# Substitutions in a nanobody designed against a GPW/gp25 family protein

The target is a GPW/gp25 family protein from Enterobacteriaceae.

Target sequence: MNGTNIRTGRRLAGVSHLRQSVEDILTTPVGTRVLRRDYGSQLPALVDNPQDEQTRMNILRETAGALARHEPRLLLIKVTVRYDGPGAFTLILEGKEKRTGQSLIQEVTVYGRNRQY

Starting nanobody, numbered sequentially: QVQLVESGGGPVEAGGSLRLSCAASGRTSSIYAMAWFRQAPGKEREFLSVLLWRSGHASIADSVKGRFTMSRDPAKITVYLQMNGLKPEDTAVYYCAATNRRGIIPFQPTDAYDDWGQGTQVTVSS

Computed backbone of the complex, before any changes:
């Protein structure tokens, strides 16, 4: 009957799953999943490095690598690193969902390994 | 519920510049992103730019990259669209939009946005 409302709901639900996957991959330190030890990223380990250009390039490289390894639905177009002060950095991710071609944007804040709130 | 009011439109000669403003009011603490669209007569709304509110980071559509920029003033809870090198084909109603949905937003479709302004007319004479 009303396919537009159903399609809109499925699209938003699918985007929510993709958002959660991206955030989980980037913020989960590699080696912390018992059954998937390769899952996650080295990004939490990079939080404590100096906030300089070399670390920015390492962050960019690992972000692209971790998403390529674990999130095949995403075509990553651009990553911007923002330093918000010690103890964290923020990634701004621009990309597309490969199946639909829809352009996507997300902010992810990464904290150091074992950080508690 | 966020209320959006666009301003700054009007007539301008080709090659000229305009800065559009969109002031937000109401439940503005929920804003995740704001966007600019335009609609020329007889056409669908065209995505122009999106800005992530917390960081101020903006992404600009390829069709207007290099001529248009988006920015914000967090104190006034206002976004801007700076338009340079205007052409007659830029003639349209320009709309501001906002969303509170966090994360990977499909930011080009109009249904990604929860709140819309009434629009402001930009008319570029040749």
């Amino acid at each position: 009957m009303n396919g537009t409302n159903i399609r809109t709901g499925r699209r938003l639900a699918g985007v929510s799953h993709l958002r959660q996957s991206v955030e989980d991959i980037l913020t989960t330190p590699v080696g912390t999943r018992v059954l998937r030890r390769d899952y996650g990223s080295q990004l939490p380990a990079l939080v404590d490095n100096p906030q300089d250009e070399q670390t920015r390039m390492n962050i960019l490289r690992e972000t692209a690598g971790a998403l390529a390894r674990h999130e095949p639905r995403l075509l990553l177009i651009k990553v911007t690193v923002r330093y918000d002060g010690p103890g964290a950095f923020t990634l701004i991710l621009e990309g597309k969902e490969k199946r639909t071609g829809q352009s996507l944007i997300q902010e992810v804040t990464v904290y150091g390994r074992n950080r508690q709130y | 519920q966020v209320q959006l009011v666009e301003s700054g439109g009007g007539p301008v000669e080709a090659g000229g510049s305009l800065r559009l403003s969109c002031a937000a009011s109401g439940r503005t603490s929920s804003i995740y992103a704001m966007a600019w669209f335009r609609q020329a007569p007889g056409k669908e709304r065209e995505f122009l730019s999106v800005l992530l509110w917390r960081s101020g980071h903006a992404s600009i559509a390829d069709s207007v990259k290099g001529r248009f920029t988006m920015s914000r003033d967090p104190a006034k809870i206002t976004v801007y669209l700076q338009m340079n090198g205007l052409k007659p084909e830029d003639t349209a109603v320009y709309y501001c939009a906002a969303t509170n949905r966090r994360g990977i937003i499909p930011f080009q479709p109009t249904d990604a946005y929860d709140d819309w302004g009434q629009g402001t007319q930009v008319t570029v004479s040749s």

All structures and outcomes here are computed rather than measured, with each effect judged by comparing modelled interfaces.

## Step 1: I104->L

With I104->L in the binder's CDR3, predicted binding is essentially unchanged. Isoleucine rests against the target's helix residues L18 and R19, nearby V22, and strand residues L104 and Q106. Leucine, equally large and hydrophobic, keeps all but V22. The starting design stays.

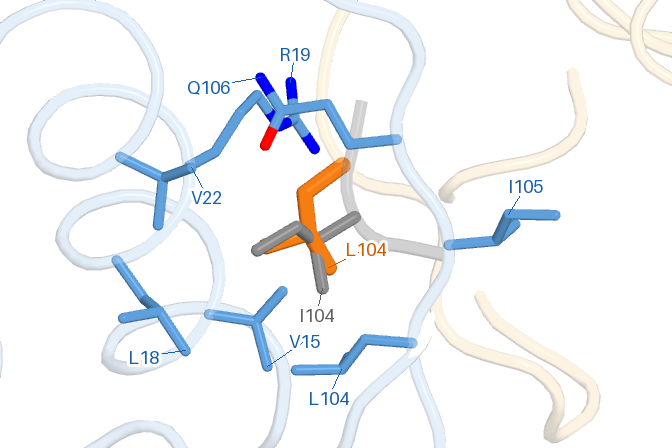
Binder I104->L, with the old side chain gray, the new one orange and target residues, including L18, R19, L104 and Q106, blue. These views use one predicted model apiece and draw its polar contacts as dashes; the description keeps to bonds found in a majority of the models.

## Step 2: I104->H

I104->H is predicted to impair binding severely. The model finds no reliable placement for the binder, so there are no new contacts to compare. A rigid, polar ring may fit poorly between the target's helix and strand. Isoleucine stays.

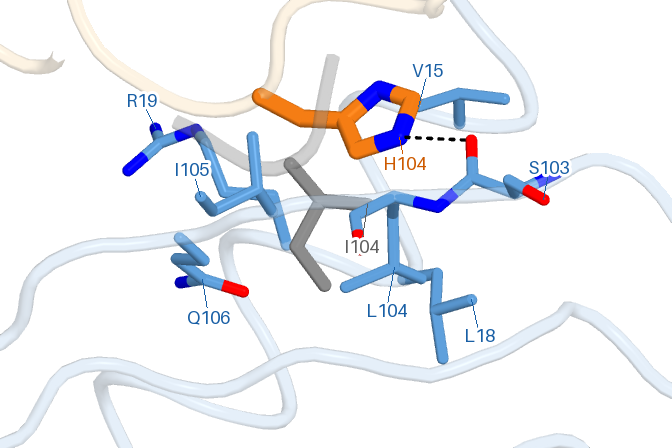
Binder I104->H near target L18, R19, L104 and Q106.

## Step 3: S55->L

S55->L, in CDR2, is expected to give a stronger binder. Serine hydrogen-bonds to target E107. Leucine instead lies against target R82, D84 and T90, and its backbone hydrogen-bonds to R82. Binder R54 gains a salt bridge to D84, while hydrogen bonds from binder Y32 and R54 to target E107 and T109, respectively, disappear.

Polar residues have nonpolar carbons too, and covering these probably helps outweigh the losses. This becomes the best design so far.

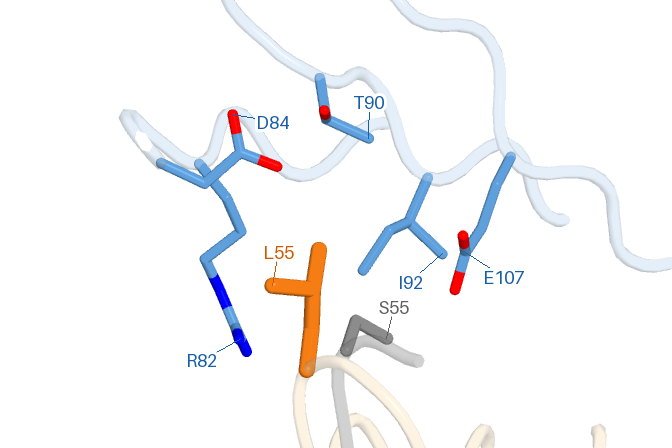
Binder S55->L with target R82, D84, T90 and E107.

## Step 4: I105->F

Predicted binding is reduced by I105->F in CDR3. The binder's I105 sits against the target's own I105, and their backbones hydrogen-bond. Phenylalanine preserves this and also reaches target V15, R19, L104 and Q106, while binder I104 loses V15. The ring may crowd its neighbors, so touching more residues need not mean fitting better. It is not kept.

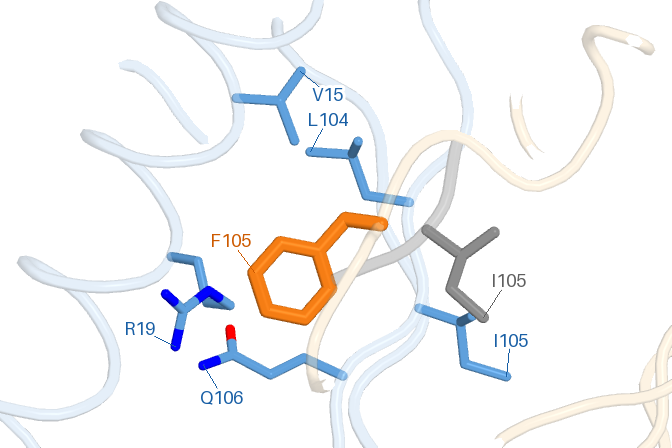
Binder I105->F among target V15, R19, L104, I105 and Q106.

## Step 5: I105->Y

I105->Y makes the design far less likely to bind, by the model. Tyrosine contacts target L12 instead of I105. The backbone hydrogen bond to target I105 is lost, as is the one from binder F107 to target S103. The larger side chain appears to pull CDR3 off the target's strand, and isoleucine is retained.

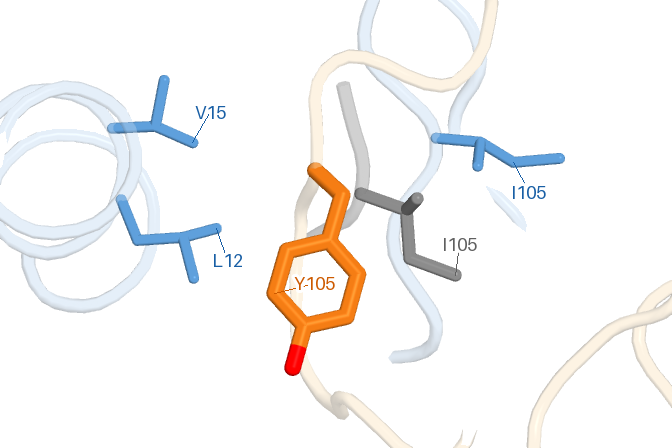
Binder I105->Y with target L12, V15 and I105.

## Step 6: Q108->L

Q108->L, also in CDR3, is expected to give a much weaker binder. Glutamine lies against target S103 and hydrogen-bonds to it, whereas leucine finds no consistent partner. A serine hydroxyl probably favors a polar neighbor here. Glutamine stays.

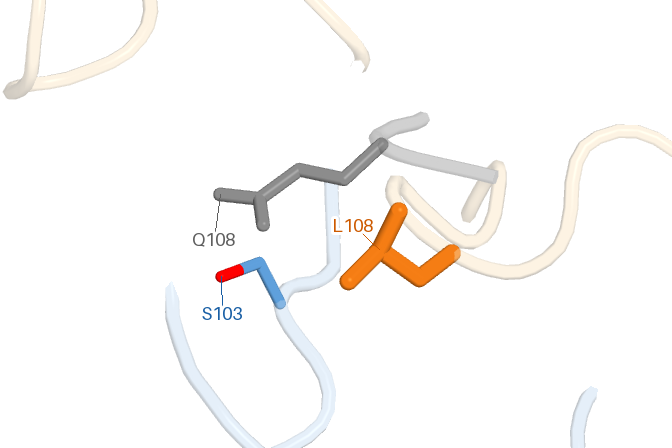
Binder Q108->L beside target S103.

## Step 7: F107->K

F107->K in CDR3 is predicted to impair binding. Phenylalanine covers target S103, L104 and I105, with a backbone hydrogen bond to S103. Lysine merely grazes S103, and binder Q108 no longer rests against that serine. A flexible, charged chain seems a poor replacement for a broad nonpolar ring, and it is dropped.

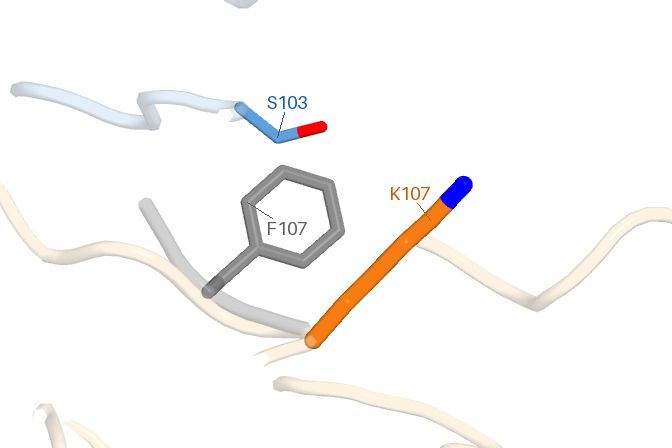
Binder F107->K near target S103, with the old binder superimposed on the new pose.

## Step 8: I104->Q

I104->Q leaves predicted binding about where it was. In the best design so far, isoleucine contacts target V15, R19, L104 and Q106. Glutamine keeps these, adds L18 and hydrogen-bonds to Q106. The new bond may simply offset the cost of taking an amide out of water. The substitution is not adopted at this step.

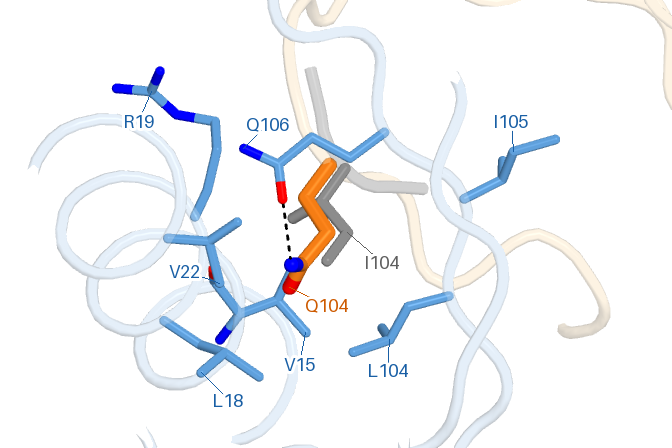
Binder I104->Q among target V15, L18, R19, L104 and Q106.

## Step 9: P109->H

P109->H in CDR3 has no clear effect on predicted binding. Proline brushes target R11 and Q102. Histidine settles against R11, and binder L52 gains contact with target I92. These additions at the margins seem to count for little, so proline remains.

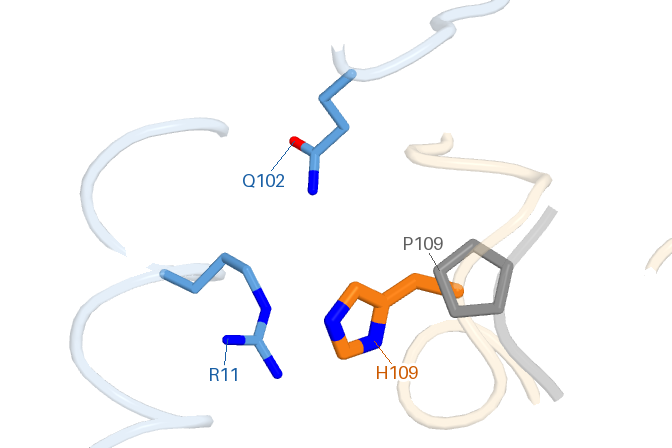
Binder P109->H near target R11 and Q102.

## Step 10: S59->F

Predicted binding falls sharply with S59->F in CDR2. Serine hydrogen-bonds to E94 on a target strand, and with phenylalanine the model cannot place the binder convincingly. The ring cannot replace that bond and may be too bulky beside the carboxylate. Serine is kept.

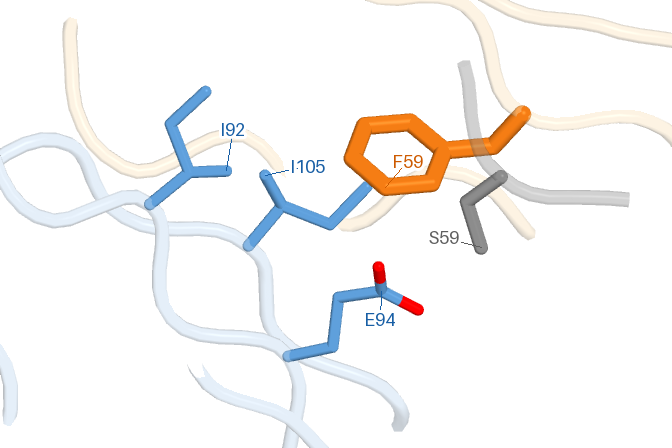
Binder S59->F with target I92, E94 and I105.

## Step 11: P106->Y

P106->Y in CDR3 is predicted to improve binding. Proline rests on target Q102. Tyrosine extends across V15, E97, Q102 and L104 and hydrogen-bonds to E97, although binder I104 loses V15 and binder Q108 sits less closely against S103. The gain plausibly comes from a side chain that both covers this mixed surface and reaches a polar partner. Y106 joins L55 in the best design so far.

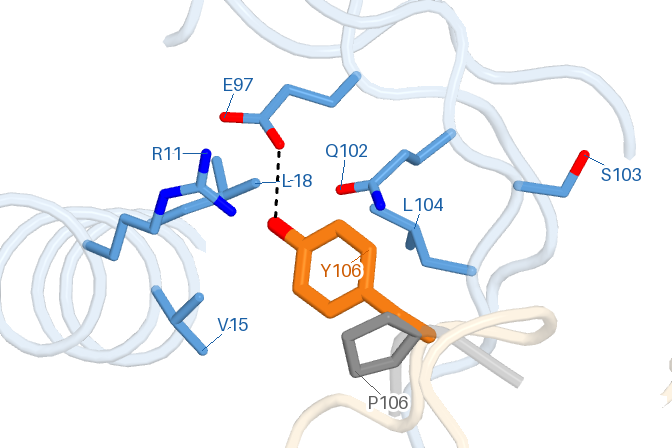
Binder P106->Y with target V15, E97, Q102 and L104.

## Step 12: I105->R

With I105->R, the design is expected to be a far weaker binder. Arginine keeps the backbone hydrogen bond to target I105 but loses the side-chain contact, and binder H57 leaves target T80. Taken with phenylalanine and tyrosine, this suggests that the site prefers a compact hydrophobic residue. Isoleucine stays.

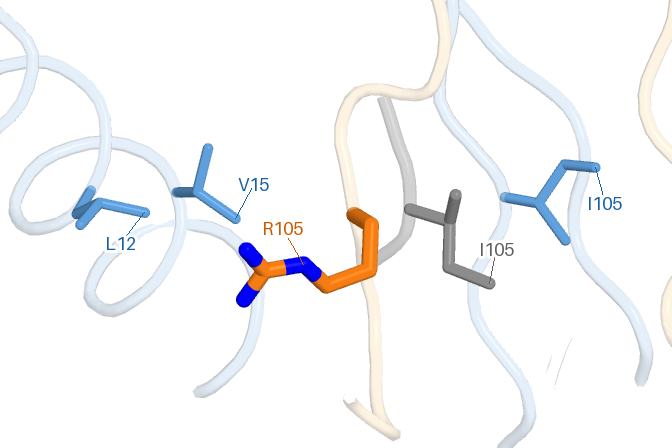
Binder I105->R near target L12, V15 and I105.

## Step 13: I104->Q

I104->Q, now made alongside Y106, improves predicted binding. Isoleucine contacts target L18, R19, L104 and Q106, whereas glutamine only skims target I105. Binder Y106 also lies less closely against E97, though their hydrogen bond persists.

These contacts do not explain the gain. The same substitution was neutral with proline at 106, so its effect appears to depend on the surrounding loop. Q104 is carried forward in the best design so far.

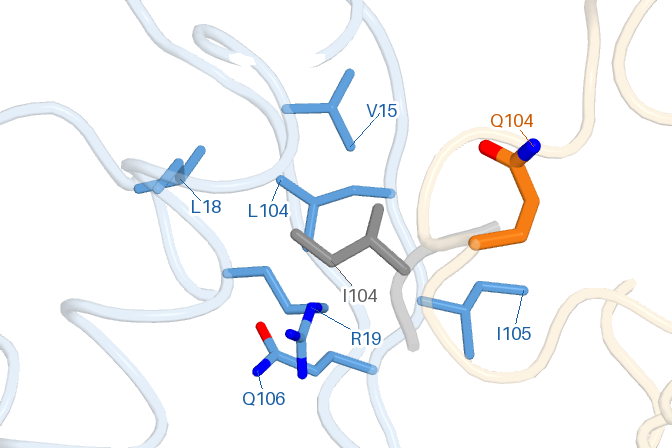
Binder I104->Q with target L18, R19, L104, I105 and Q106.

## Step 14: L52->R

L52->R in CDR2 leaves the design much less likely to bind, by the model. Leucine rests against target E107. Arginine could in principle pair with that glutamate, but no dependable pose emerges. There may be too little room for a long, charged chain, and binder R54 already pairs with E107. Leucine is retained.

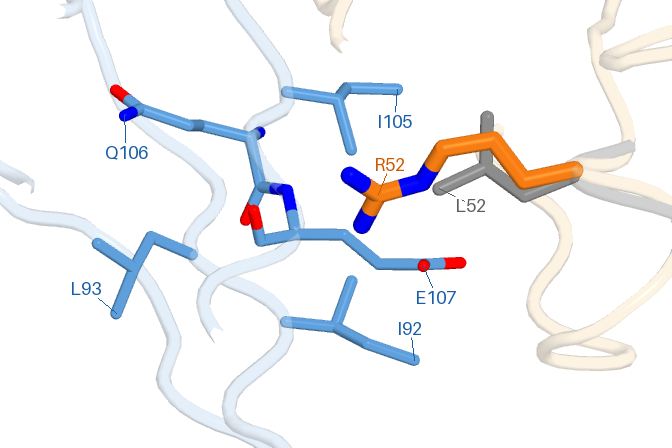
Binder L52->R near target I92, I105 and E107, with the variant superimposed on the earlier design's pose.

## Step 15: G103->R

Predicted binding is much the same after G103->R in CDR3. Glycine scarcely reaches target R19. Arginine lies against V15 and R19 on the helix, but brings its positive charge close to that of R19. Added contact and repulsion may cancel, and glycine stays.

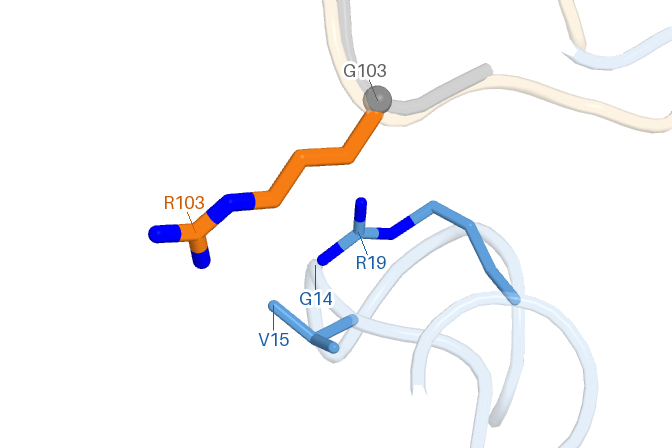
Binder G103->R beside target V15 and R19.

## Step 16: Y106->E

Y106->E makes little difference to predicted binding. Glutamate gives up tyrosine's contact with target L104 and its hydrogen bond to E97. It still touches V15 and Q102, and adds a hydrogen bond to Q102 and a salt bridge to R11. Either side chain seems able to combine surface contact with polar bonding. Tyrosine is kept.

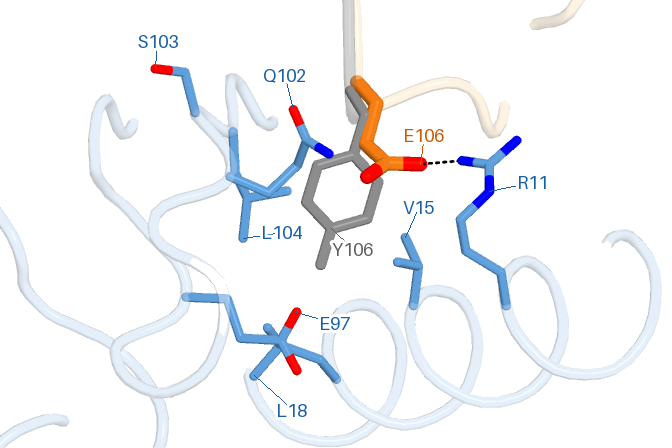
Binder Y106->E with target R11, V15, E97, Q102 and L104.

## Step 17: P109->N

With P109->N, predicted binding is again about level. Both residues make only glancing contact with target Q102. Binder Q108 regains its contact and hydrogen bond with target S103, without a clear benefit. Like histidine, asparagine points to a tolerant position, and proline remains.

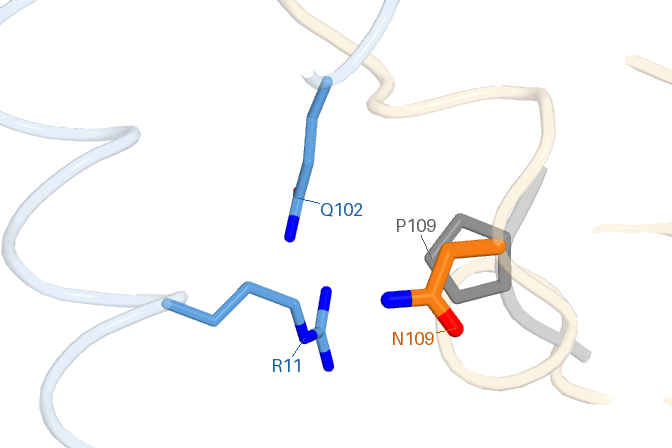
Binder P109->N near target R11 and Q102.

## The final design

The best design overall carries S55->L, P106->Y and I104->Q, and is predicted to bind far better than the starting nanobody, with a confidently modelled interface.

Final sequence: QVQLVESGGGPVEAGGSLRLSCAASGRTSSIYAMAWFRQAPGKEREFLSVLLWRLGHASIADSVKGRFTMSRDPAKITVYLQMNGLKPEDTAVYYCAATNRRGQIYFQPTDAYDDWGQGTQVTVSS

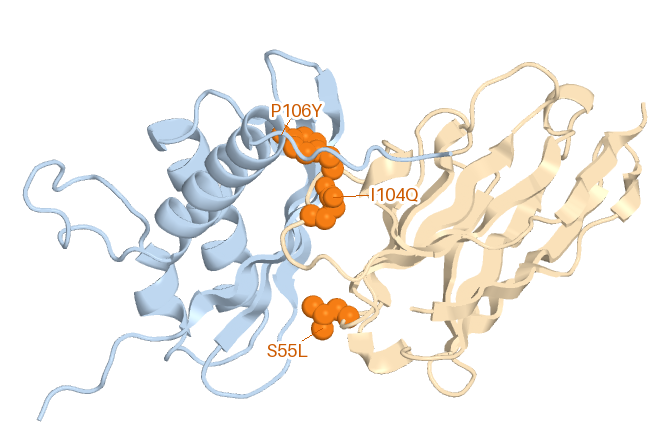
The final complex, with the target pale blue, the binder pale orange and the side chains changed by S55->L, I104->Q and P106->Y as orange spheres.

## What this target wants from a binder

The predictions favor a binder that grips the target's strands with CDR2 and CDR3, with CDR3 also reaching the helix.

In CDR2, they favor leucine at 55 over target R82, D84 and T90, and a small hydrogen-bonding residue at 59 facing E94. Binder L52 rests on E107. Binder R54 pairs with D84 and E107, and H57 contacts I92 and E94, though neither was varied.

In CDR3, they favor compact, hydrophobic isoleucine at 105, with its backbone bonded to target I105, and phenylalanine at 107 against that same residue. Position 106 suits tyrosine or glutamate, each touching target V15 and Q102 while reaching a polar partner. Glutamine is preferred to leucine at 108, and to isoleucine at 104 once Y106 is present. Positions 103 and 109 tolerate the substitutions tried.

The predictions argue against aromatic residues or arginine at 105, histidine at 104, lysine at 107, phenylalanine at 59 and arginine at 52.